Editing a nanobody against a Segatella pyrophosphokinase

The target is 2-amino-4-hydroxy-6-hydroxymethyldihydropteridine pyrophosphokinase from Segatella.

Target sequence: MILIMKTRTKVIIAIGSNRNQEENVLKAHEHLSCMFRNSLFGPRMWTEPIGLENSDKFLNQVMLGETICSKKSVLAALRSVEQGCGRRIRGPYRKVDVPLDLDLLLYGDEKLHESEWERDYIQSSISYLEEKDAKRDRKYLR

Starting nanobody, numbered sequentially along the chain: DVQLQESGGGLVQAGGSLRLSCAASGSLSSALAVGWWRQAPGKEREFVARIINGELADLADSVKGRFTISIDSAENTLALQMNRLKPEDTAVYYCFALRGTPYWGQGTQVTVSS

Folding the sequences together gives this model.
């Protein structure tokens, strides 16, 4: 018997915030858990801002998960979650505030934001998550 | 703020059907996700079904082919049609809506007797 199943696509999402960091990262965690199957979250990591002159430190986290949604739909949903965490004020006097930044790093076999893949905390988080995922797959008998 | 109110839970014999409904104070069709989770006694809460971006239904493998999820945009209600119910479907069923933040209902009990 051949069963044709809807393909679940692997995704990796980078989470970052430099304002109300713990609250906003927690909100992202809640949203992403509701949107993606089998989500796994890596350790939270504080980093200095990259390429931002007037910014507080970032709290970062990486998620590994699965989706049946298209890349376009995933990107639109991530933009909506970002907008829900607060309005950025734009103008010559505004400091760089990033209430929430959600970057799709992987969609299936497609890498996005390739420069972010070079960051140490991204690499270590992905390695951690792929090992956790592999252990879960070996126990998946349901 | 979104307020969610579930209805339609109850006692049903195995093989039977129930339809859960969730009324919402905010638009469900424009939510990032709306859906149902359940929690059986002594078990962790588990995903049942959701609609993503008002268009794409995603169902847990354990309920595929038996459960159907839908939004009635005119009535602004979320429905879960549950057919061929099994005793292992016994749980409290929670409606959720993801609009800027997650909102949860109070839950409705579904009990499936053998």
């Amino acid at each position: 018997m051949i069963l044709i199943m809807k393909t679940r696509t692997k995704v990796i999402i980078a989470i970052g915030s430099n304002r109300n960091q713990e609250e906003n990262v927690l909100k992202a965690h809640e949203h992403l858990s509701c949107m993606f199957r089998n989500s796994l979250f890596g350790p939270r990591m504080w980093t200095e801002p990259i390429g931002l002159e007037n910014s507080d430190k970032f709290l970062n986290q990486v998620m590994l998960g699965e989706t049946i949604c298209s890349k376009k739909s995933v990107l639109a949903a991530l933009r909506s979650v970002e907008q829900g965490c607060g309005r950025r004020i734009r103008g010559p006097y505004r400091k760089v505030d990033v209430p929430l930044d959600l970057d799709l790093l992987l969609y299936g076999d497609e890498k996005l934001h390739e420069s972010e893949w070079e960051r140490d905390y991204i690499q270590s988080s992905i390695s951690y998550l792929e090992e956790k995922d592999a252990k879960r797959d070996r126990k998946y008998l349901r | 703020d979104v307020q969610l109110q579930e209805s339609g839970g109850g006692l049903v014999q195995a093989g039977g059907s129930l339809r859960l409904s969730c009324a919402a104070s905010g638009s469900l069709s424009s939510a990032l996700a709306v859906g149902w989770w359940r929690q059986a006694p002594g078990k962790e809460r588990e995903f049942v079904a959701r609609i993503i971006n008002g268009e794409l239904a995603d169902l847990a493998d354990s309920v595929k082919g038996r459960f159907t999820i839908s939004i009635d945009s005119a009535e602004n209600t979320l429905a879960l049609q549950m057919n061929r119910l099994k005793p292992e479907d016994t749980a409290v069923y929670y409606c959720f809506a993801l609009r800027g933040t997650p909102y949860w209902g109070q839950g409705t009990q579904v009990t499936v007797s053998s």

All structures and outcomes here come from comparing computed models, not from measurement.

1. The binder with F96E+G100H is predicted to be a weaker hit than the incumbent, the starting design. Both edits are in CDR3, where an aromatic ring becomes an acid and a flexible glycine becomes histidine. Neither design docks convincingly, so contacts cannot explain the difference. The starting design stays.

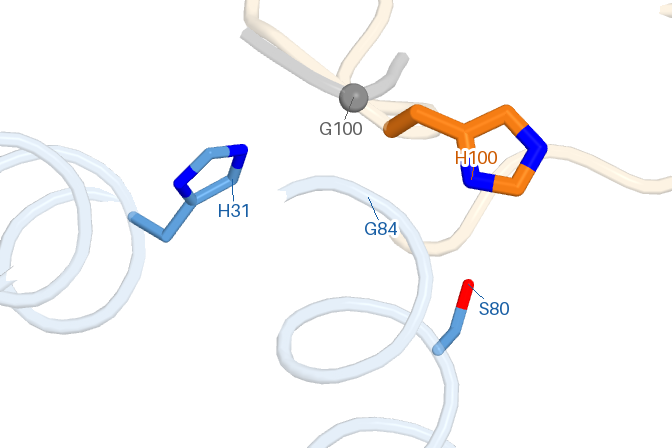
G100H near target His31, Ser80 and Gly84, with the old residue in gray, the new one in orange and the target's residues in blue. The close-ups each come from a single predicted structure, whose polar contacts are dashed; the text counts only contacts that most of the models share.

2. Consider N53D+P102L, which tends to improve predicted binding. The binder now settles into a defined position. In CDR3, Leu102 lies against target helix residues Glu30, His31 and Cys34, and its backbone hydrogen-bonds to that histidine. Asp53 in CDR2 only grazes target Ser73. Leucine offers a longer nonpolar side chain and a backbone NH that proline lacks, so it looks like the main contributor, though neither edit is tested alone. Both are kept.

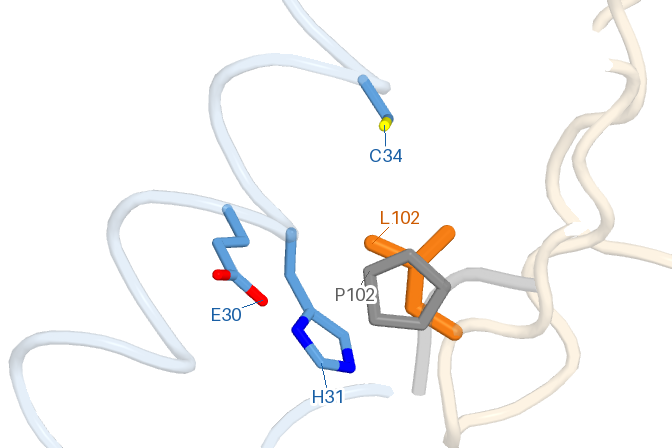
P102L with target Glu30, His31 and Cys34.

3. Predicted binding by the R50F+F96V variant trails that of the incumbent. Arg50 in CDR2 had hydrogen-bonded to the backbone of target Cys34 and rested against target Cys34 and Phe36, while binder Phe96 also touched that cysteine. The variant has no reliable placement. Phenylalanine cannot replace arginine's side-chain hydrogen bond, and valine has less reach than a ring, so either edit could be responsible. Both are dropped.

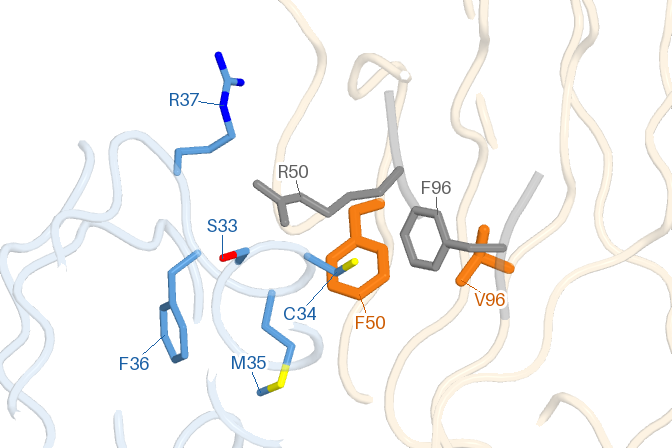
R50F+F96V with target Ser33 through Arg37.

4. Our model suggests that D53T+D58Q greatly hinders recognition of the target. Two CDR2 acids become neutral, and the binder no longer docks with confidence. Binder Asp58 had formed a salt bridge with target Arg37, whereas binder Asp53 had only brushed target Ser73. Glutamine can hydrogen-bond but cannot balance arginine's charge, which makes D58Q the likelier cause. The incumbent stands.

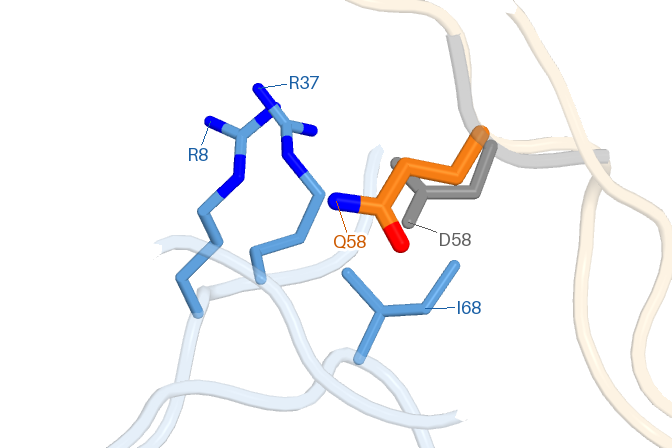
D58Q, with the variant laid onto the earlier design's pose, beside target Arg8, Arg37 and Ile68.

5. For I52G+G100E, the prediction is a regression from the incumbent. Ile52 in CDR2 had leaned on target Cys69, and glycine makes no lasting contact in its place. The binder shifts, with the backbone hydrogen bond from its position 100 moving from target His31 to Ser80. Binder Leu98 also loses target His31, and binder Leu102 loses target Glu30. Removing a nonpolar support may let the binder slide, but the two edits are not separated here. The variant is set aside.

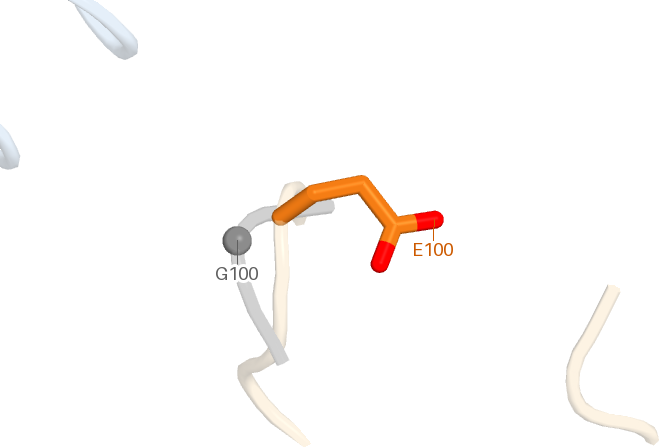
G100E, with the old binder laid onto the new pose and no target residue close enough to draw.

6. The binder with I52L+G100E is predicted to be a stronger hit than the incumbent. Binder Leu52 keeps the contact with target Cys69 and also reaches target Ile68. Binder Glu100 merely skims target Ser80 and Gly84. The backbone hydrogen bonds from binder positions 100 and 102 to target His31 disappear, as does the packing of binder Arg50 and Trp104 against target Phe36 and Cys34, respectively. This variant differs from the previous one only at position 52, so leucine outperforms glycine there, probably by covering the nonpolar target loop. Both edits carry forward.

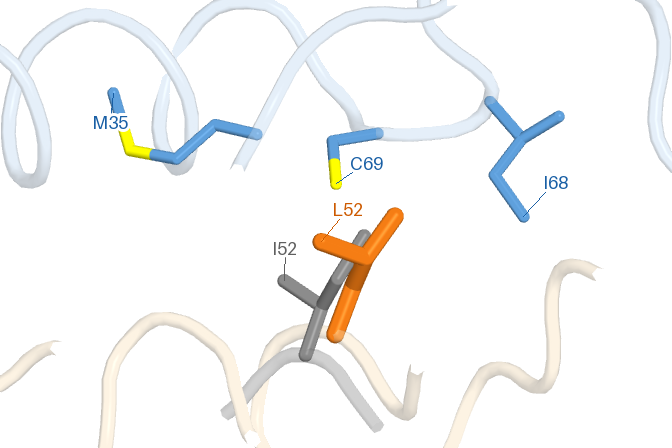
I52L with target Met35, Ile68 and Cys69.

7. Consider L52I+L98M, which is expected to worsen binding sharply. In the incumbent, Leu52 covers target Ile68 and Cys69, and Leu98 in CDR3 sits against target His31 and Met35. The variant finds no dependable binding position. Both replacements remain nonpolar, which points to shape: isoleucine branches closer to the backbone, and methionine is longer and more flexible. Neither is kept.

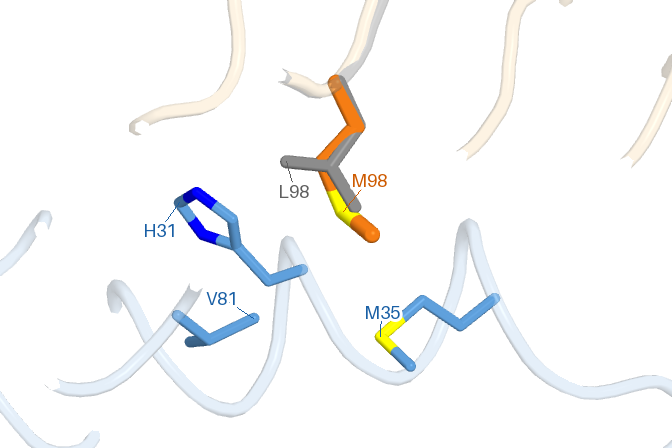
L98M with target His31, Met35 and Val81.

8. Computed binding by the L59W+L98M variant resembles that of the incumbent. Binder Met98 touches target His31 and Met35, as leucine did. Trp59 in CDR2 retains the backbone hydrogen bond to target Arg37 and adds contact with target Leu3, while binder Trp104 regains target Cys34, all without net benefit. Methionine is tolerated here, which casts suspicion on L52I in variant 7. However, Ile52 allowed docking in variant 2, so its effect probably depends on the surrounding sequence. The incumbent stays.

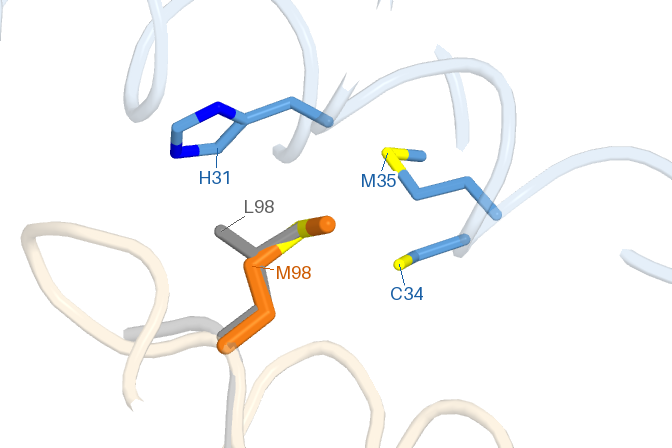
L98M with target His31, Cys34 and Met35.

9. Our model suggests that L52G+E55G severely hinders recognition of the target. With these glycines in CDR2, the binder's placement becomes uncertain. Binder Glu55 had no consistent partner, so losing the packing of binder Leu52 against target Ile68 and Cys69 is the simpler explanation, in line with variant 5. Extra loop flexibility may add to the cost. Both edits are discarded.

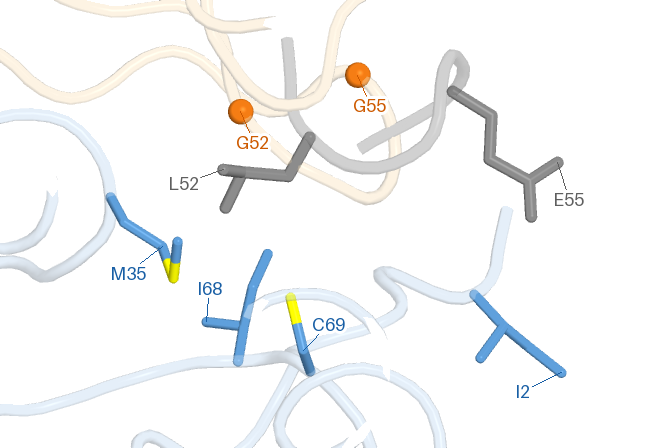
L52G+E55G with target Ile2, Met35, Ile68 and Cys69.

10. For R50Y+A57V, the modelled result is a step back from the incumbent. Binder Arg50 had hydrogen-bonded to the backbone of target Ser33 and Cys34. Tyrosine bonds instead to the backbone of target Met35 and lies against target Cys34, Met35 and Arg37. Val57 in CDR2, like alanine, hardly reaches target Ile68. Binder Phe47 gains contact with target Arg37, but binder Asp61 loses its salt bridge to that residue, and binder Leu52 loses target Ile68. Arginine may better suit the backbone carbonyls at the end of this target helix. Neither edit is adopted.

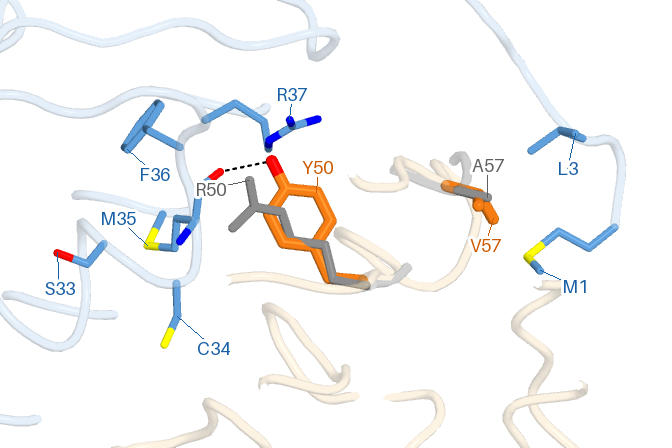
R50Y+A57V with target Met1, Leu3 and Ser33 through Arg37.

11. The binder with R50S+L56F is computed to be a weaker hit than the incumbent. Phe56 in CDR2 extends leucine's contact with target Ile68 to target Ile4 and Lys6, but the short binder Ser50 keeps none of arginine's contacts. Again, target Arg37 gains binder Phe47 and loses its salt bridge with binder Asp61. The repeated pattern suggests that binder Arg50 helps organize a polar network that extra packing does not replace. The incumbent is unchanged.

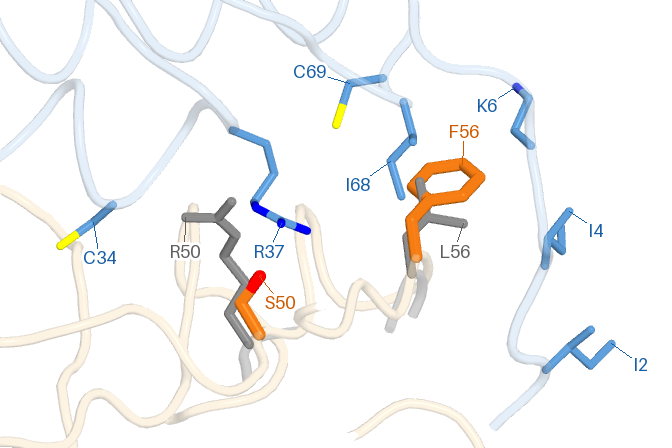
R50S+L56F with target residues including Ile4, Lys6, Cys34, Arg37 and Ile68.

12. Consider A33F+A57I, which makes predicted binding much worse. Ala33 in CDR1 had only grazed target Cys34, while phenylalanine presses against target Met35 and Cys69. Binder position 57 trades a faint contact with target Ile68 for packing against target Leu3. Meanwhile, binder Arg50 loses its hydrogen bond to target Ser33 and its packing against target Cys34, and picks up a bond to the backbone of target Met35. The added bulk may push that arginine out of a better arrangement. Both edits are dropped.

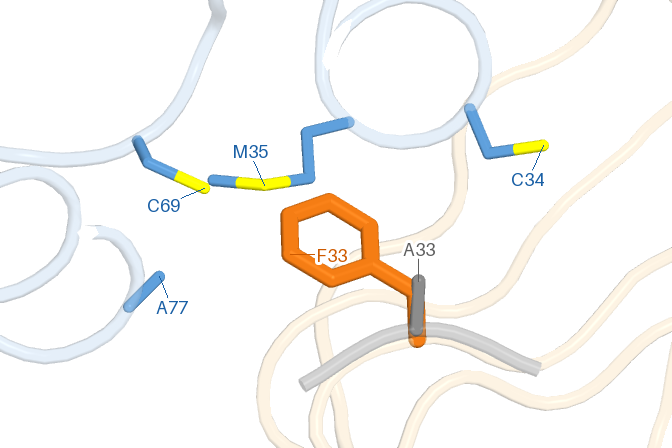
A33F with target Cys34, Met35, Cys69 and Ala77.

13. Predicted binding by the L56D+L102Y variant falls far behind that of the incumbent. Binder Leu56 had rested on target Ile68, and binder Leu102 on target Glu30, His31 and Cys34, but now no trustworthy complex emerges. Aspartate would put a charge against a nonpolar side chain, and tyrosine may be too large for leucine's place on the helix. Either could explain the result, and neither carries forward.

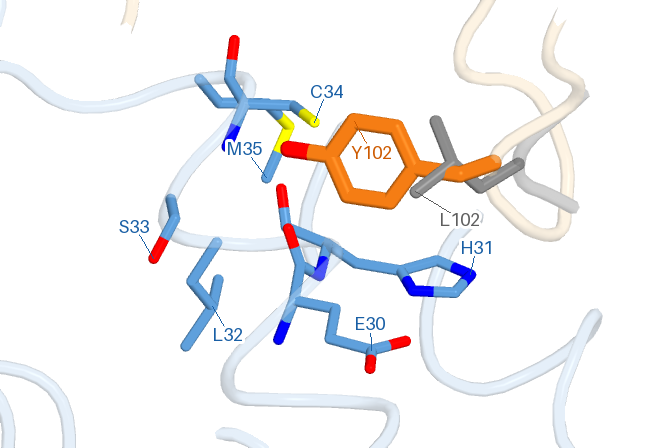
L102Y, with the variant laid onto the earlier design's pose, beside target Glu30 through Met35.

14. Our model suggests that L32F+R99G greatly enhances recognition of the target. In CDR1, Leu32 had touched target Met35, Ala77 and Ser80. Phenylalanine keeps the first two and adds target Cys69 and Ser73. In CDR3, Arg99 had no stable partner, whereas Gly99 and neighboring Glu100 now both make backbone hydrogen bonds to target Ser80. Binder Arg45 also gains a salt bridge with target Glu30, and binder Leu56 reaches target Lys6. Plausibly the ring fills the space between the target helices while glycine lets CDR3 turn toward the serine, but the credit cannot be divided. Both edits are kept.

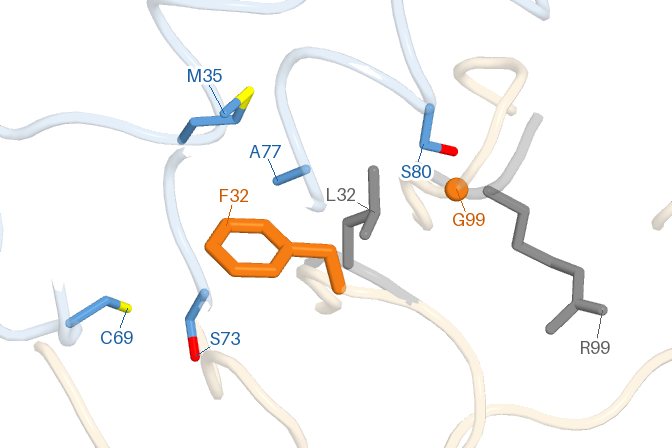
L32F+R99G with target Met35, Cys69, Ser73, Ala77 and Ser80.

15. For A57P+F96M, the prediction is a large regression from the incumbent. Binder Ala57 had lightly touched target Leu3 and Ile68, while proline makes a backbone hydrogen bond to target Lys6. Binder Met96 keeps phenylalanine's contact with target Cys34, and binder Glu55 gains target Cys69. However, binder Phe32 loses target Met35, Cys69 and Ser73. A stiffer CDR2 or altered packing at position 96 may unseat that ring. The incumbent stays.

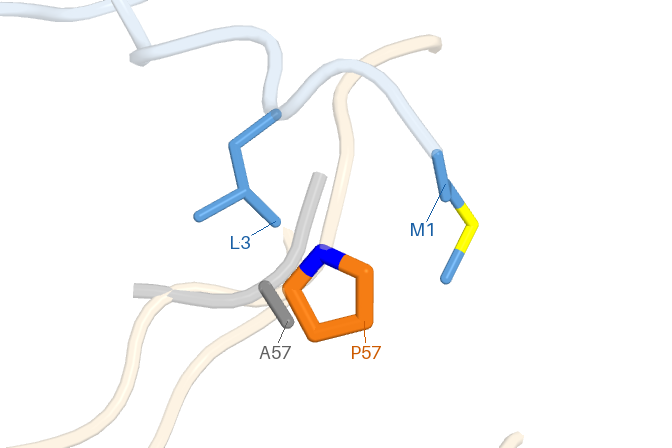
A57P with target Met1 and Leu3.

The best design overall is variant 14, which carries L32F+I52L+N53D+R99G+G100E+P102L. It has a confidently modelled interface and is predicted to bind far better than the starting nanobody.

Final sequence: DVQLQESGGGLVQAGGSLRLSCAASGSLSSAFAVGWWRQAPGKEREFVARILDGELADLADSVKGRFTISIDSAENTLALQMNRLKPEDTAVYYCFALGETLYWGQGTQVTVSS

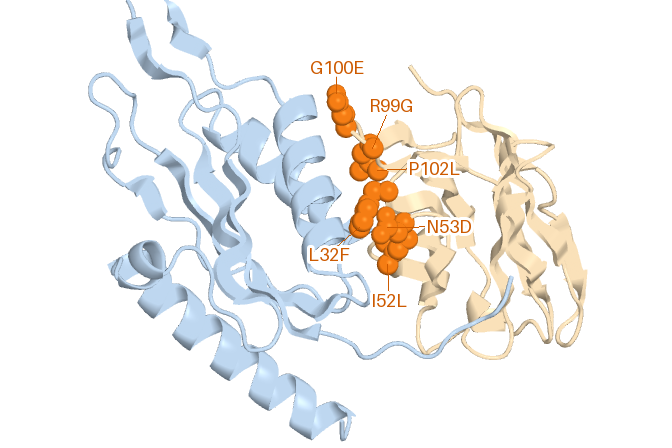
The whole final complex, with the target in pale blue, the binder in pale orange and the side chains that differ from the start as orange spheres.

Against this target, the predictions favor closely fitted nonpolar side chains. Binder Phe32 spans target Met35, Cys69, Ser73 and Ala77, and binder Leu52 and Leu56 cover target Ile68 and Cys69. Binder Phe96, Leu98, Leu102 and Trp104 line the target helix from Glu30 to Met35.

Around that packing, they favor specific polar partners: binder Arg50 for the backbone of target Ser33 and Cys34, acids at binder positions 58 and 61 for target Arg37, and binder Arg45 for target Glu30. Binder Asp53 hydrogen-bonds to target Ser73, and the backbone of binder Gly99 and Glu100 meets target Ser80.

The predictions disfavor binders that replace Arg50 or Phe96, put glycine at 52, neutralize Asp58, put an acid at 56, or enlarge Ala33, Ala57 or Leu102. Because the edits come in pairs, most of these preferences are inferences. New contacts are best avoided when they come at the expense of the binder's Phe32 packing or its Arg50 hydrogen bonds.